The target is a DUF1508 domain-containing protein from Micromonosporaceae.

Target sequence: MRYQFHRTRGGQVIWRLVGLNNRILGVSPGSFAGVQAAAEAVQNVRDRASAGSVAVARDATRRWRWSIVDAEFGVLAVASHGYELRITCEAAVQRFMESATSAVIDETLGRRGRFWRPTAE

Starting minibinder: SNEEEAEALGRYLKREFPKFARKNPGLSQEELMPKFVEELKRRLPLHFMPEGAFAEIGQEALRRLRKALQ

Folding the sequences together gives this model.
Amino acid sequence: MRYQFHRTRGGQVIWRLVGLNNRILGVSPGSFAGVQAAAEAVQNVRDRASAGSVAVARDATRRWRWSIVDAEFGVLAVASHGYELRITCEAAVQRFMESATSAVIDETLGRRGRFWRPTAE
Amino acid sequence: SNEEEAEALGRYLKREFPKFARKNPGLSQEELMPKFVEELKRRLPLHFMPEGAFAEIGQEALRRLRKALQ
Repeated sequence: MRYQFHRTRGGQVIWRLVGLNNRILGVSPGSFAGVQAAAEAVQNVRDRASAGSVAVARDATRRWRWSIVDAEFGVLAVASHGYELRITCEAAVQRFMESATSAVIDETLGRRGRFWRPTAE
Repeated sequence: SNEEEAEALGRYLKREFPKFARKNPGLSQEELMPKFVEELKRRLPLHFMPEGAFAEIGQEALRRLRKALQ
């Protein structure tokens, strides 16, 4: 389990918690101005997510998403996608919370992630 | 629960609004609030965009912030 940082097209930064086969367990609730802000947010996630307040709700496509909120640091993490079933969504947030404390920060912290052009085109 | 998350998010907004105000000196509270909401949409789209899954929680957190600023 590792936290990875990515740059968006606007030059901002997001993080993802990834597990085996690069499956995404959860993501930042939005974007950050830079890598330092994103890294500080990841440390808060590692410290606080396992005890955060959990909500689940349907998105606009009527699929379930989860969020974790901390009273001091705000929204810590959200689901990477919508889940068809509420129980699957609830299991996913529990898996995230169980992994968040022990996951390591990827050694490539601060490395610029550019979107790669699809080479087969 | 959604109520617990709205309360927690409301406390977070009450801490963030003064920081936002310091980064935007010379603006009144009435001028700051729309700008703060636009920043929240960027930072927390699922909570502050109208179609976001947690929009009801975001709106309740904003209501708590506005009441605290009265």

All structures, and all gains or losses in binding, are computed rather than measured.

## E4R

Binder E4, in helix 1, only grazes target S53. Upon E4R, the complex is predicted to form far more readily, and the substitution is kept. R4 also just grazes S53, while binder E5 loses hydrogen bonds to target A55 and S67. The contacts do not explain the gain; removing a negative charge from this acidic stretch may help.

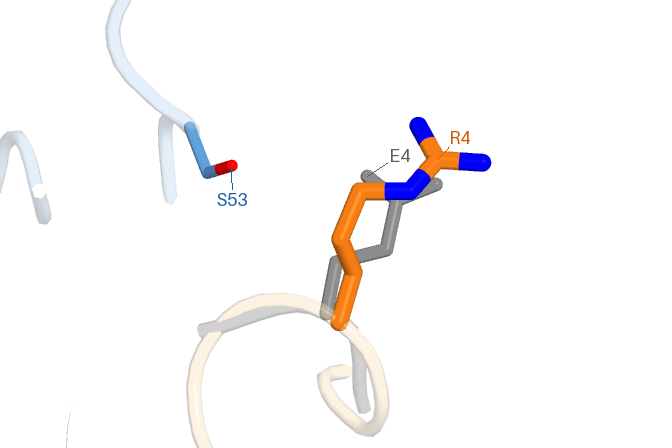
E4R beside target S53, with the old side chain gray, the new one orange and target residues blue. Throughout, dashed lines are the polar contacts of just the one model drawn; some don't hold up in repeat predictions, and the text doesn't count them.

## R43M and P45Y

Binder R43, in helix 2, shares a backbone hydrogen bond with target G30, against which binder loop residue P45 rests. With R43M and P45Y, the variant is a much weaker predicted binder than the best design so far. M43 keeps the bond, but Y45 only brushes target P29. Losing proline's rigidity may unsettle the loop, though neither substitution is tested alone.

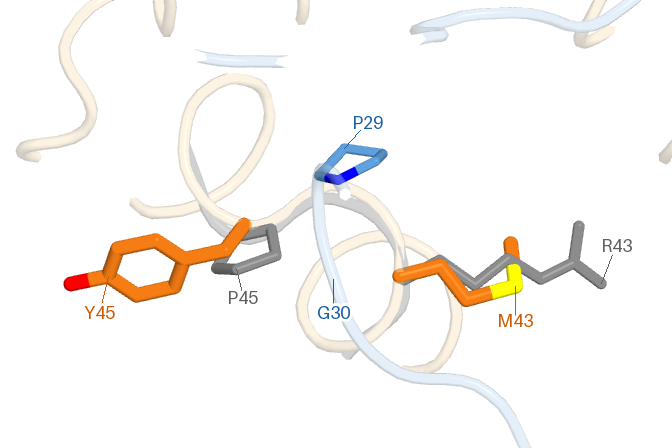
R43M and P45Y with target P29 and G30.

## L9Y

Binder L9, in helix 1, lightly contacts target V69, G74 and V75. With L9Y, predicted binding suffers badly. The binder cannot be placed reliably, perhaps because the ring is too large for the space leucine occupies.

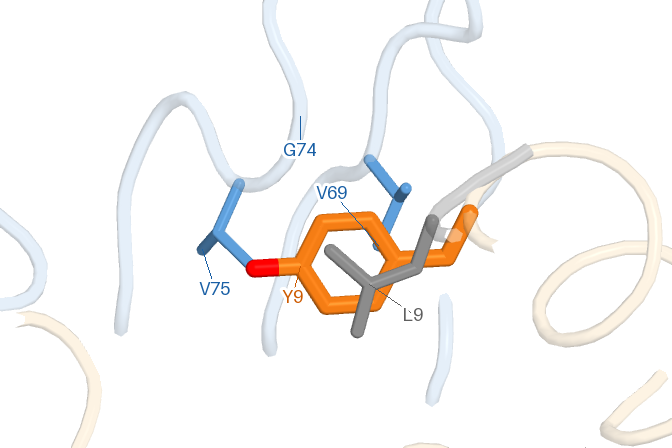
L9Y with target V69, G74 and V75.

## F54Y

Binder loop residue F54 nestles against target strand residues A55, V56, A57, R65, W66 and S67. Where F54Y is made, computed affinity drops sharply. No dependable model of the complex emerges. The added hydroxyl probably suits this snug site poorly.

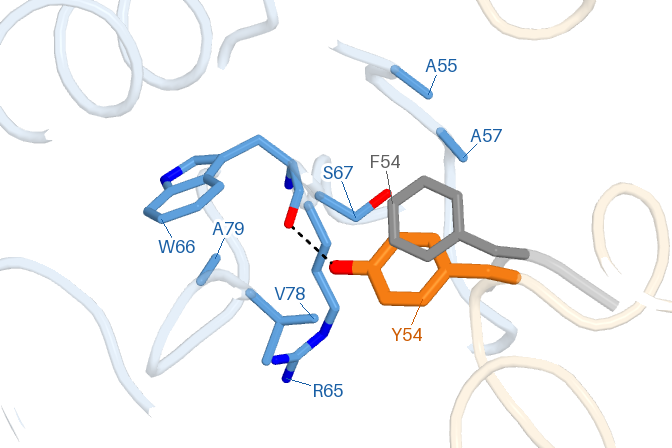
F54Y among target A55, A57, R65, W66 and S67.

## E5W and F54Y

Binder E5, in helix 1, lies against target S53, V54, A55 and V69, while binder F54 occupies its site on the strands. Given E5W and F54Y, the variant is expected to fall far short of the best design so far. Its placement is uncertain. F54Y alone does similar damage, so this says little about tryptophan.

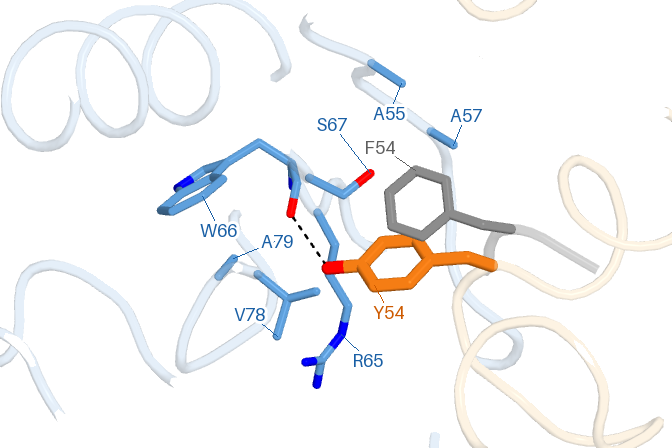
F54Y, from the pair with E5W, near target A55, A57, R65 and W66.

## N2W

Binder N2, at the start of helix 1, skims target A55. The binder with N2W is a much weaker predicted hit than the best design so far. W2 finds no lasting contact, and binder E5 comes away from target S53 and V69. A small polar residue may be needed to seat this end of the helix.

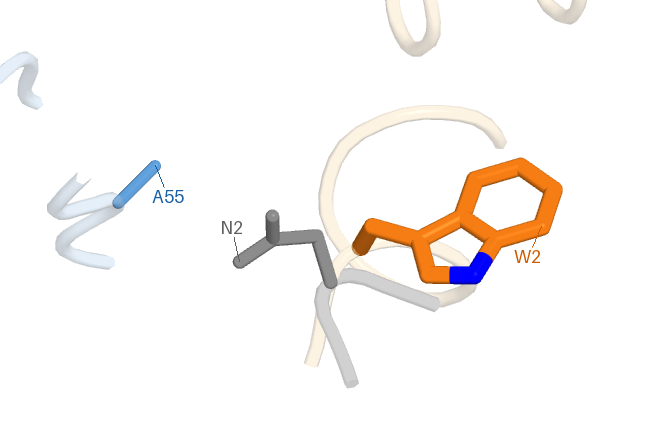
N2W beside target A55.

## R42L

Binder R42, in helix 2, makes marginal contact with target Q12, G30 and S31. Upon R42L, the complex is predicted to form far less readily. L42 still brushes G30 and S31, but not Q12. Leucine may suit this polar edge poorly, though so small a contact change hardly explains the loss.

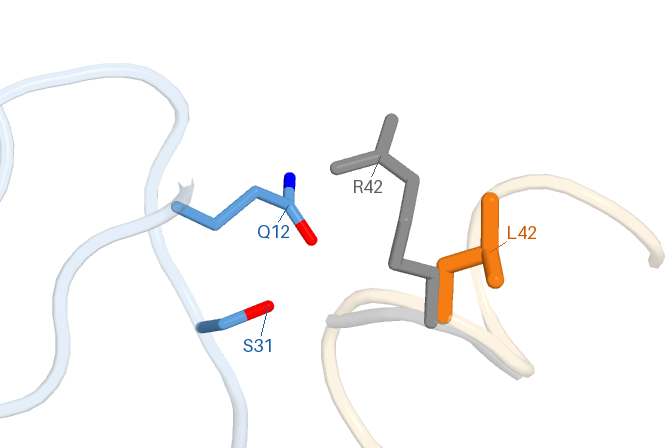
R42L with target Q12 and S31.

## R42A and F54Y

Binder R42 borders target Q12, G30 and S31, and binder F54 sits against the strands. With R42A and F54Y, the variant is modelled as a far weaker binder than the best design so far.

A42 has no stable partner. Y54 hydrogen-bonds to the backbone of target W66 and reaches target V78, but leaves target A55 and V56. Binder R43 loses its bond to target G30, and binder A53 its contact with target R65. The new hydrogen bond apparently cannot offset these losses, to which either substitution may contribute.

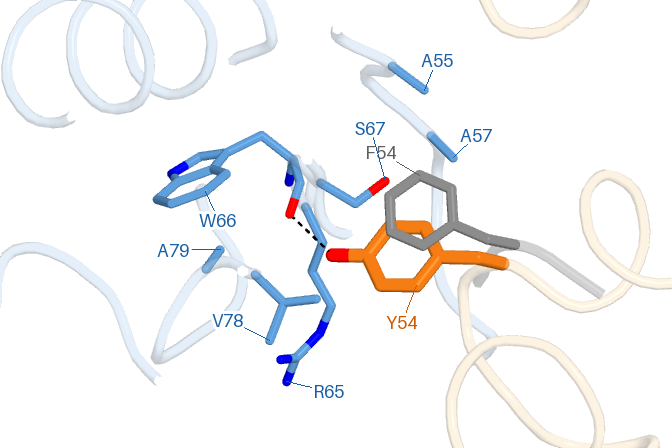
F54Y, from the pair with R42A, near target A57, R65, W66, S67 and V78.

## R42M and R43E

Binder R42 grazes target Q12, G30 and S31, while binder R43 bonds to the G30 backbone. With R42M and R43E, computed binding suffers heavily. M42 makes no steady contact, and E43 only skims target P29 and G30. Losing the backbone bond may outweigh new contacts from binder L9 to target V69 and binder Y12 to target A71, but the substitutions' effects cannot be separated.

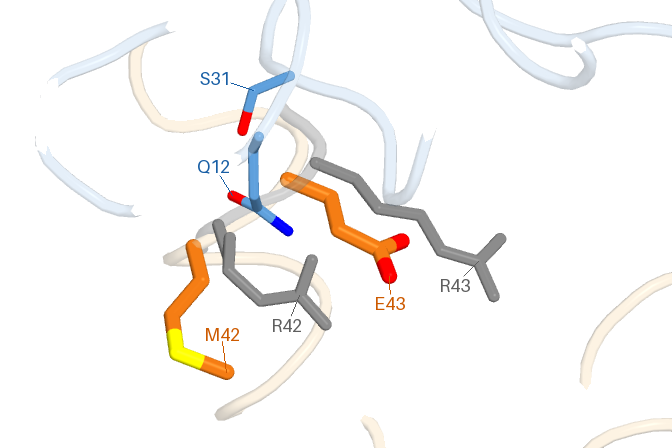
R42M and R43E with target Q12 and S31.

## N2I

Binder N2 lies just within reach of target A55. Where N2I is made, predicted affinity falls steeply. Like tryptophan, isoleucine holds no contact. Asparagine often caps the start of a helix, a role both hydrophobic replacements would plausibly lose.

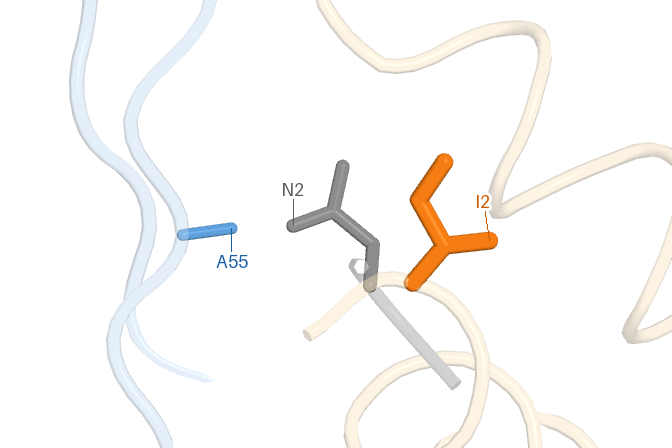
N2I beside target A55.

## R15Y

Binder R15, in helix 1, hydrogen-bonds to the backbone of target A71 and leans on target E72. Given R15Y, the variant is expected to fall short of the best design so far. Y15 merely brushes A71, and binder R43 loses its bond to target G30, although binder L9 and Y12 gain contacts with target V69 and A71, respectively. Arginine's charge probably suits the acidic E72 better.

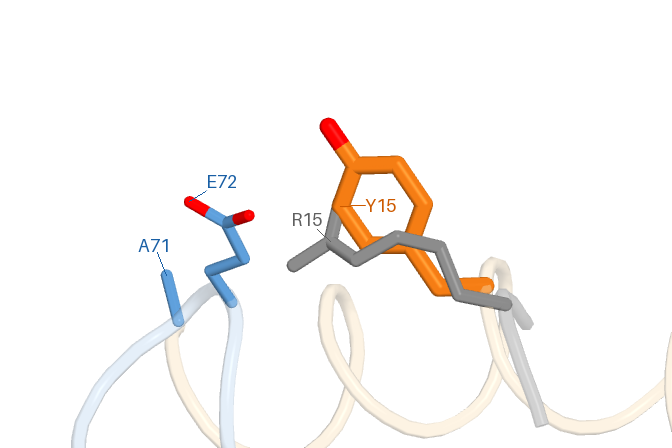
R15Y with target A71 and E72.

## R42P

Binder R42 sits loosely against target Q12, G30 and S31. The binder with R42P is a predicted hit comparable to the best design so far, and the substitution is not kept. P42 forms a backbone hydrogen bond with S31, binder A8 meets target V69, and binder Y12 bonds to the backbone of target A71. These gains may compensate for the missing arginine in a way leucine does not.

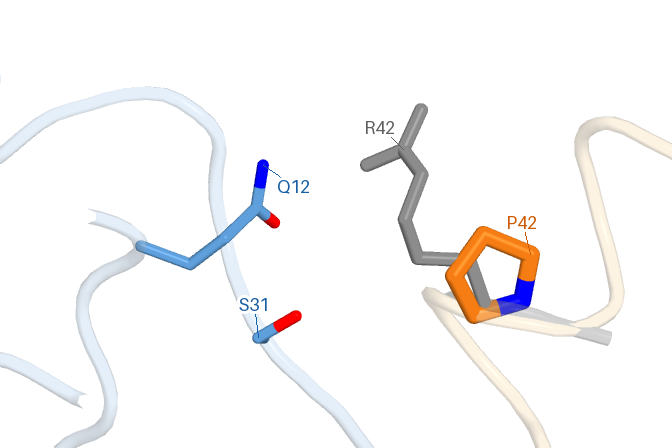
R42P with target Q12 and S31.

## R4K and L46F

Binder R4 grazes target S53, and binder loop residue L46 rests on target V78. Upon R4K and L46F, the complex is predicted to form more readily, and both are carried forward. K4 remains peripheral, while F46 contacts target R65 as well as V78. Binder Y12 adds a backbone bond to target A71 and contact with target E72. The ring's broader surface is a plausible cause, but this variant does not isolate it.

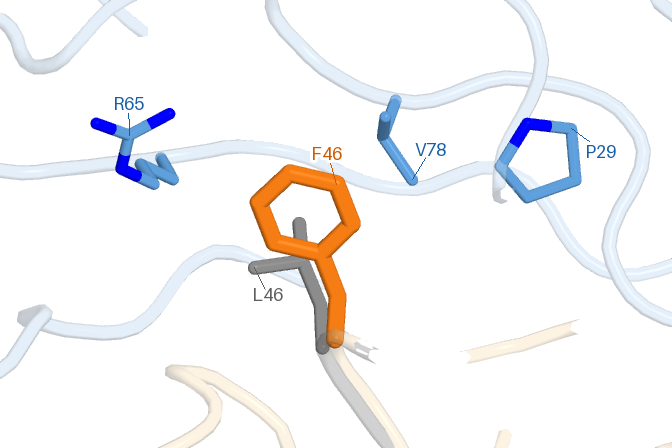
L46F with target P29, R65 and V78.

## F46S

Binder F46 lies against target R65 and V78. With F46S, the variant is a much weaker predicted binder than the best design so far. S46 scarcely reaches V78, and binder Y12 loses contact with target E72. The site appears to need a sizeable nonpolar side chain.

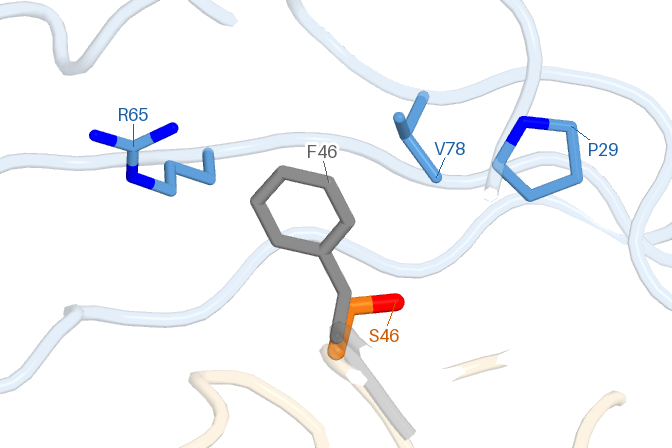
F46S with target P29, R65 and V78.

## E5A

Binder E5 now contacts target A55 and V69. With E5A, predicted binding improves, and the substitution is kept. A5 fits against target S53 and V69, binder S1 gains a backbone bond to target V54, and binder A8 settles onto V69, though binder R42 loses a hydrogen bond to target Q12. A small, uncharged side chain probably lets helix 1 sit closer to this largely nonpolar surface.

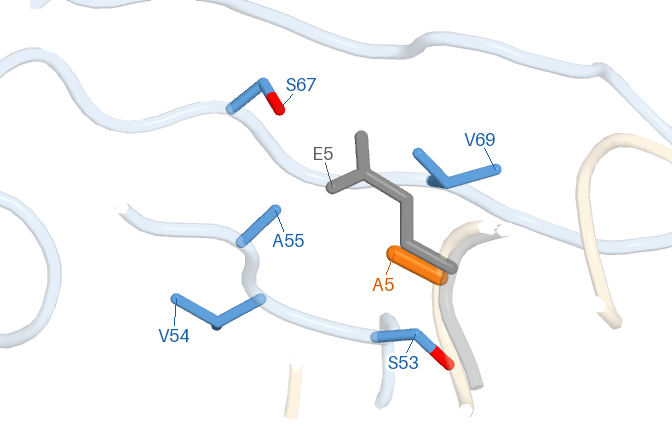
E5A with target S53, V54, A55, S67 and V69.

## K4Y and E51T

Binder K4 skims target S53, and binder loop residue E51 skims target P118 and T119. Where K4Y and E51T are made, computed affinity is roughly preserved, and neither is kept. Y4 stays marginal, T51 has no persistent contact, and binder A53 leaves target R65. Unless the effects cancel, position 4 does not seem to require a positive charge.

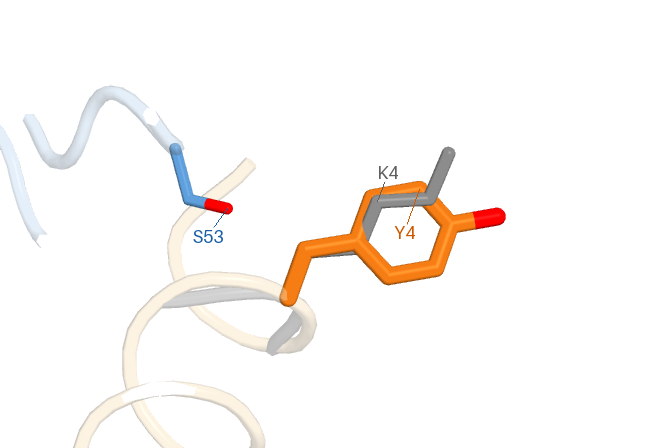
K4Y beside target S53.

## A5D

Binder A5 is tucked against target S53 and V69. Given A5D, the variant is expected to fall far short of the best design so far. D5 hydrogen-bonds to S53 and still touches V69, but binder S1 loses its bond to target V54, and binder N2 its hold on target A55 and V56. As with glutamate, a carboxylate here probably keeps the helix tip from seating well.

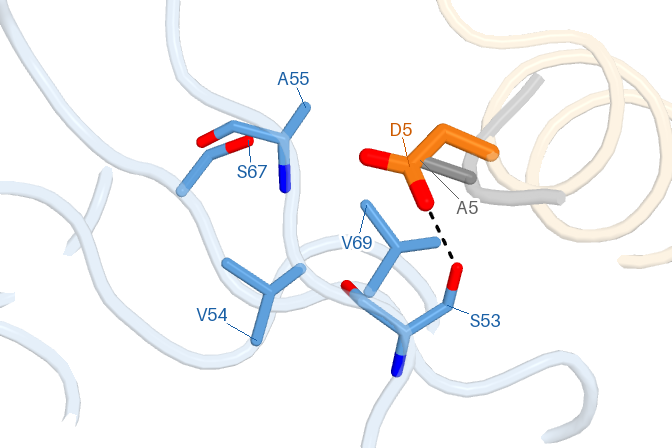
A5D with target S53, V54, A55, S67 and V69.

## Final design and target preferences

The best design overall carries E4K, E5A and L46F relative to the start. It is predicted to bind far better, with a confidently modelled interface.

Final sequence: SNEKAAEALGRYLKREFPKFARKNPGLSQEELMPKFVEELKRRLPFHFMPEGAFAEIGQEALRRLRKALQ

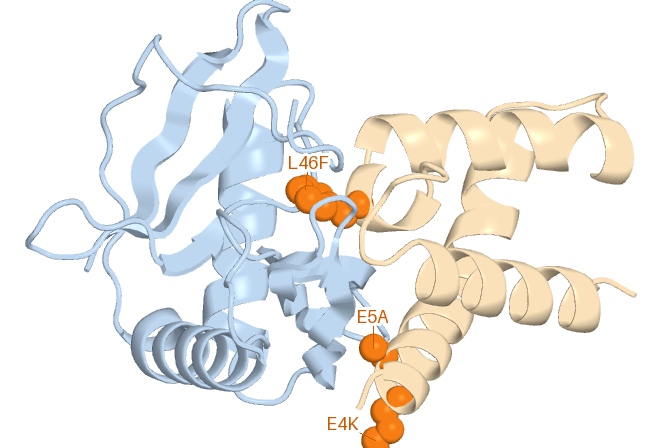
The final complex, with the target pale blue, the binder pale orange and side chains that differ from the start as orange spheres.

The predictions favor a binder that grips in two places. In helix 1, binder S1 and N2 hydrogen-bond to the backbone of target V54 and V56, while binder A5, A8 and L9 cover target V69 and binder Y12 lies along target A71 to G74. This face does best with asparagine at 2, a non-acidic residue at 4, alanine at 5, leucine at 9 and arginine at 15.

In the binder's loop, nonpolar side chains are favored. F54 lies on the target strands around A57 and W66, and F46 meets target R65, V78 and W116 to P118, supported by binder L44, P45, H47 and A53.

The predictions argue against an acid at binder position 5, large hydrophobic residues at 2, tyrosine at 9, 15 or 54, and serine at 46. Binder R42, R43 and P45 are best retained, with proline at 42 the only tolerated replacement among the variants tried.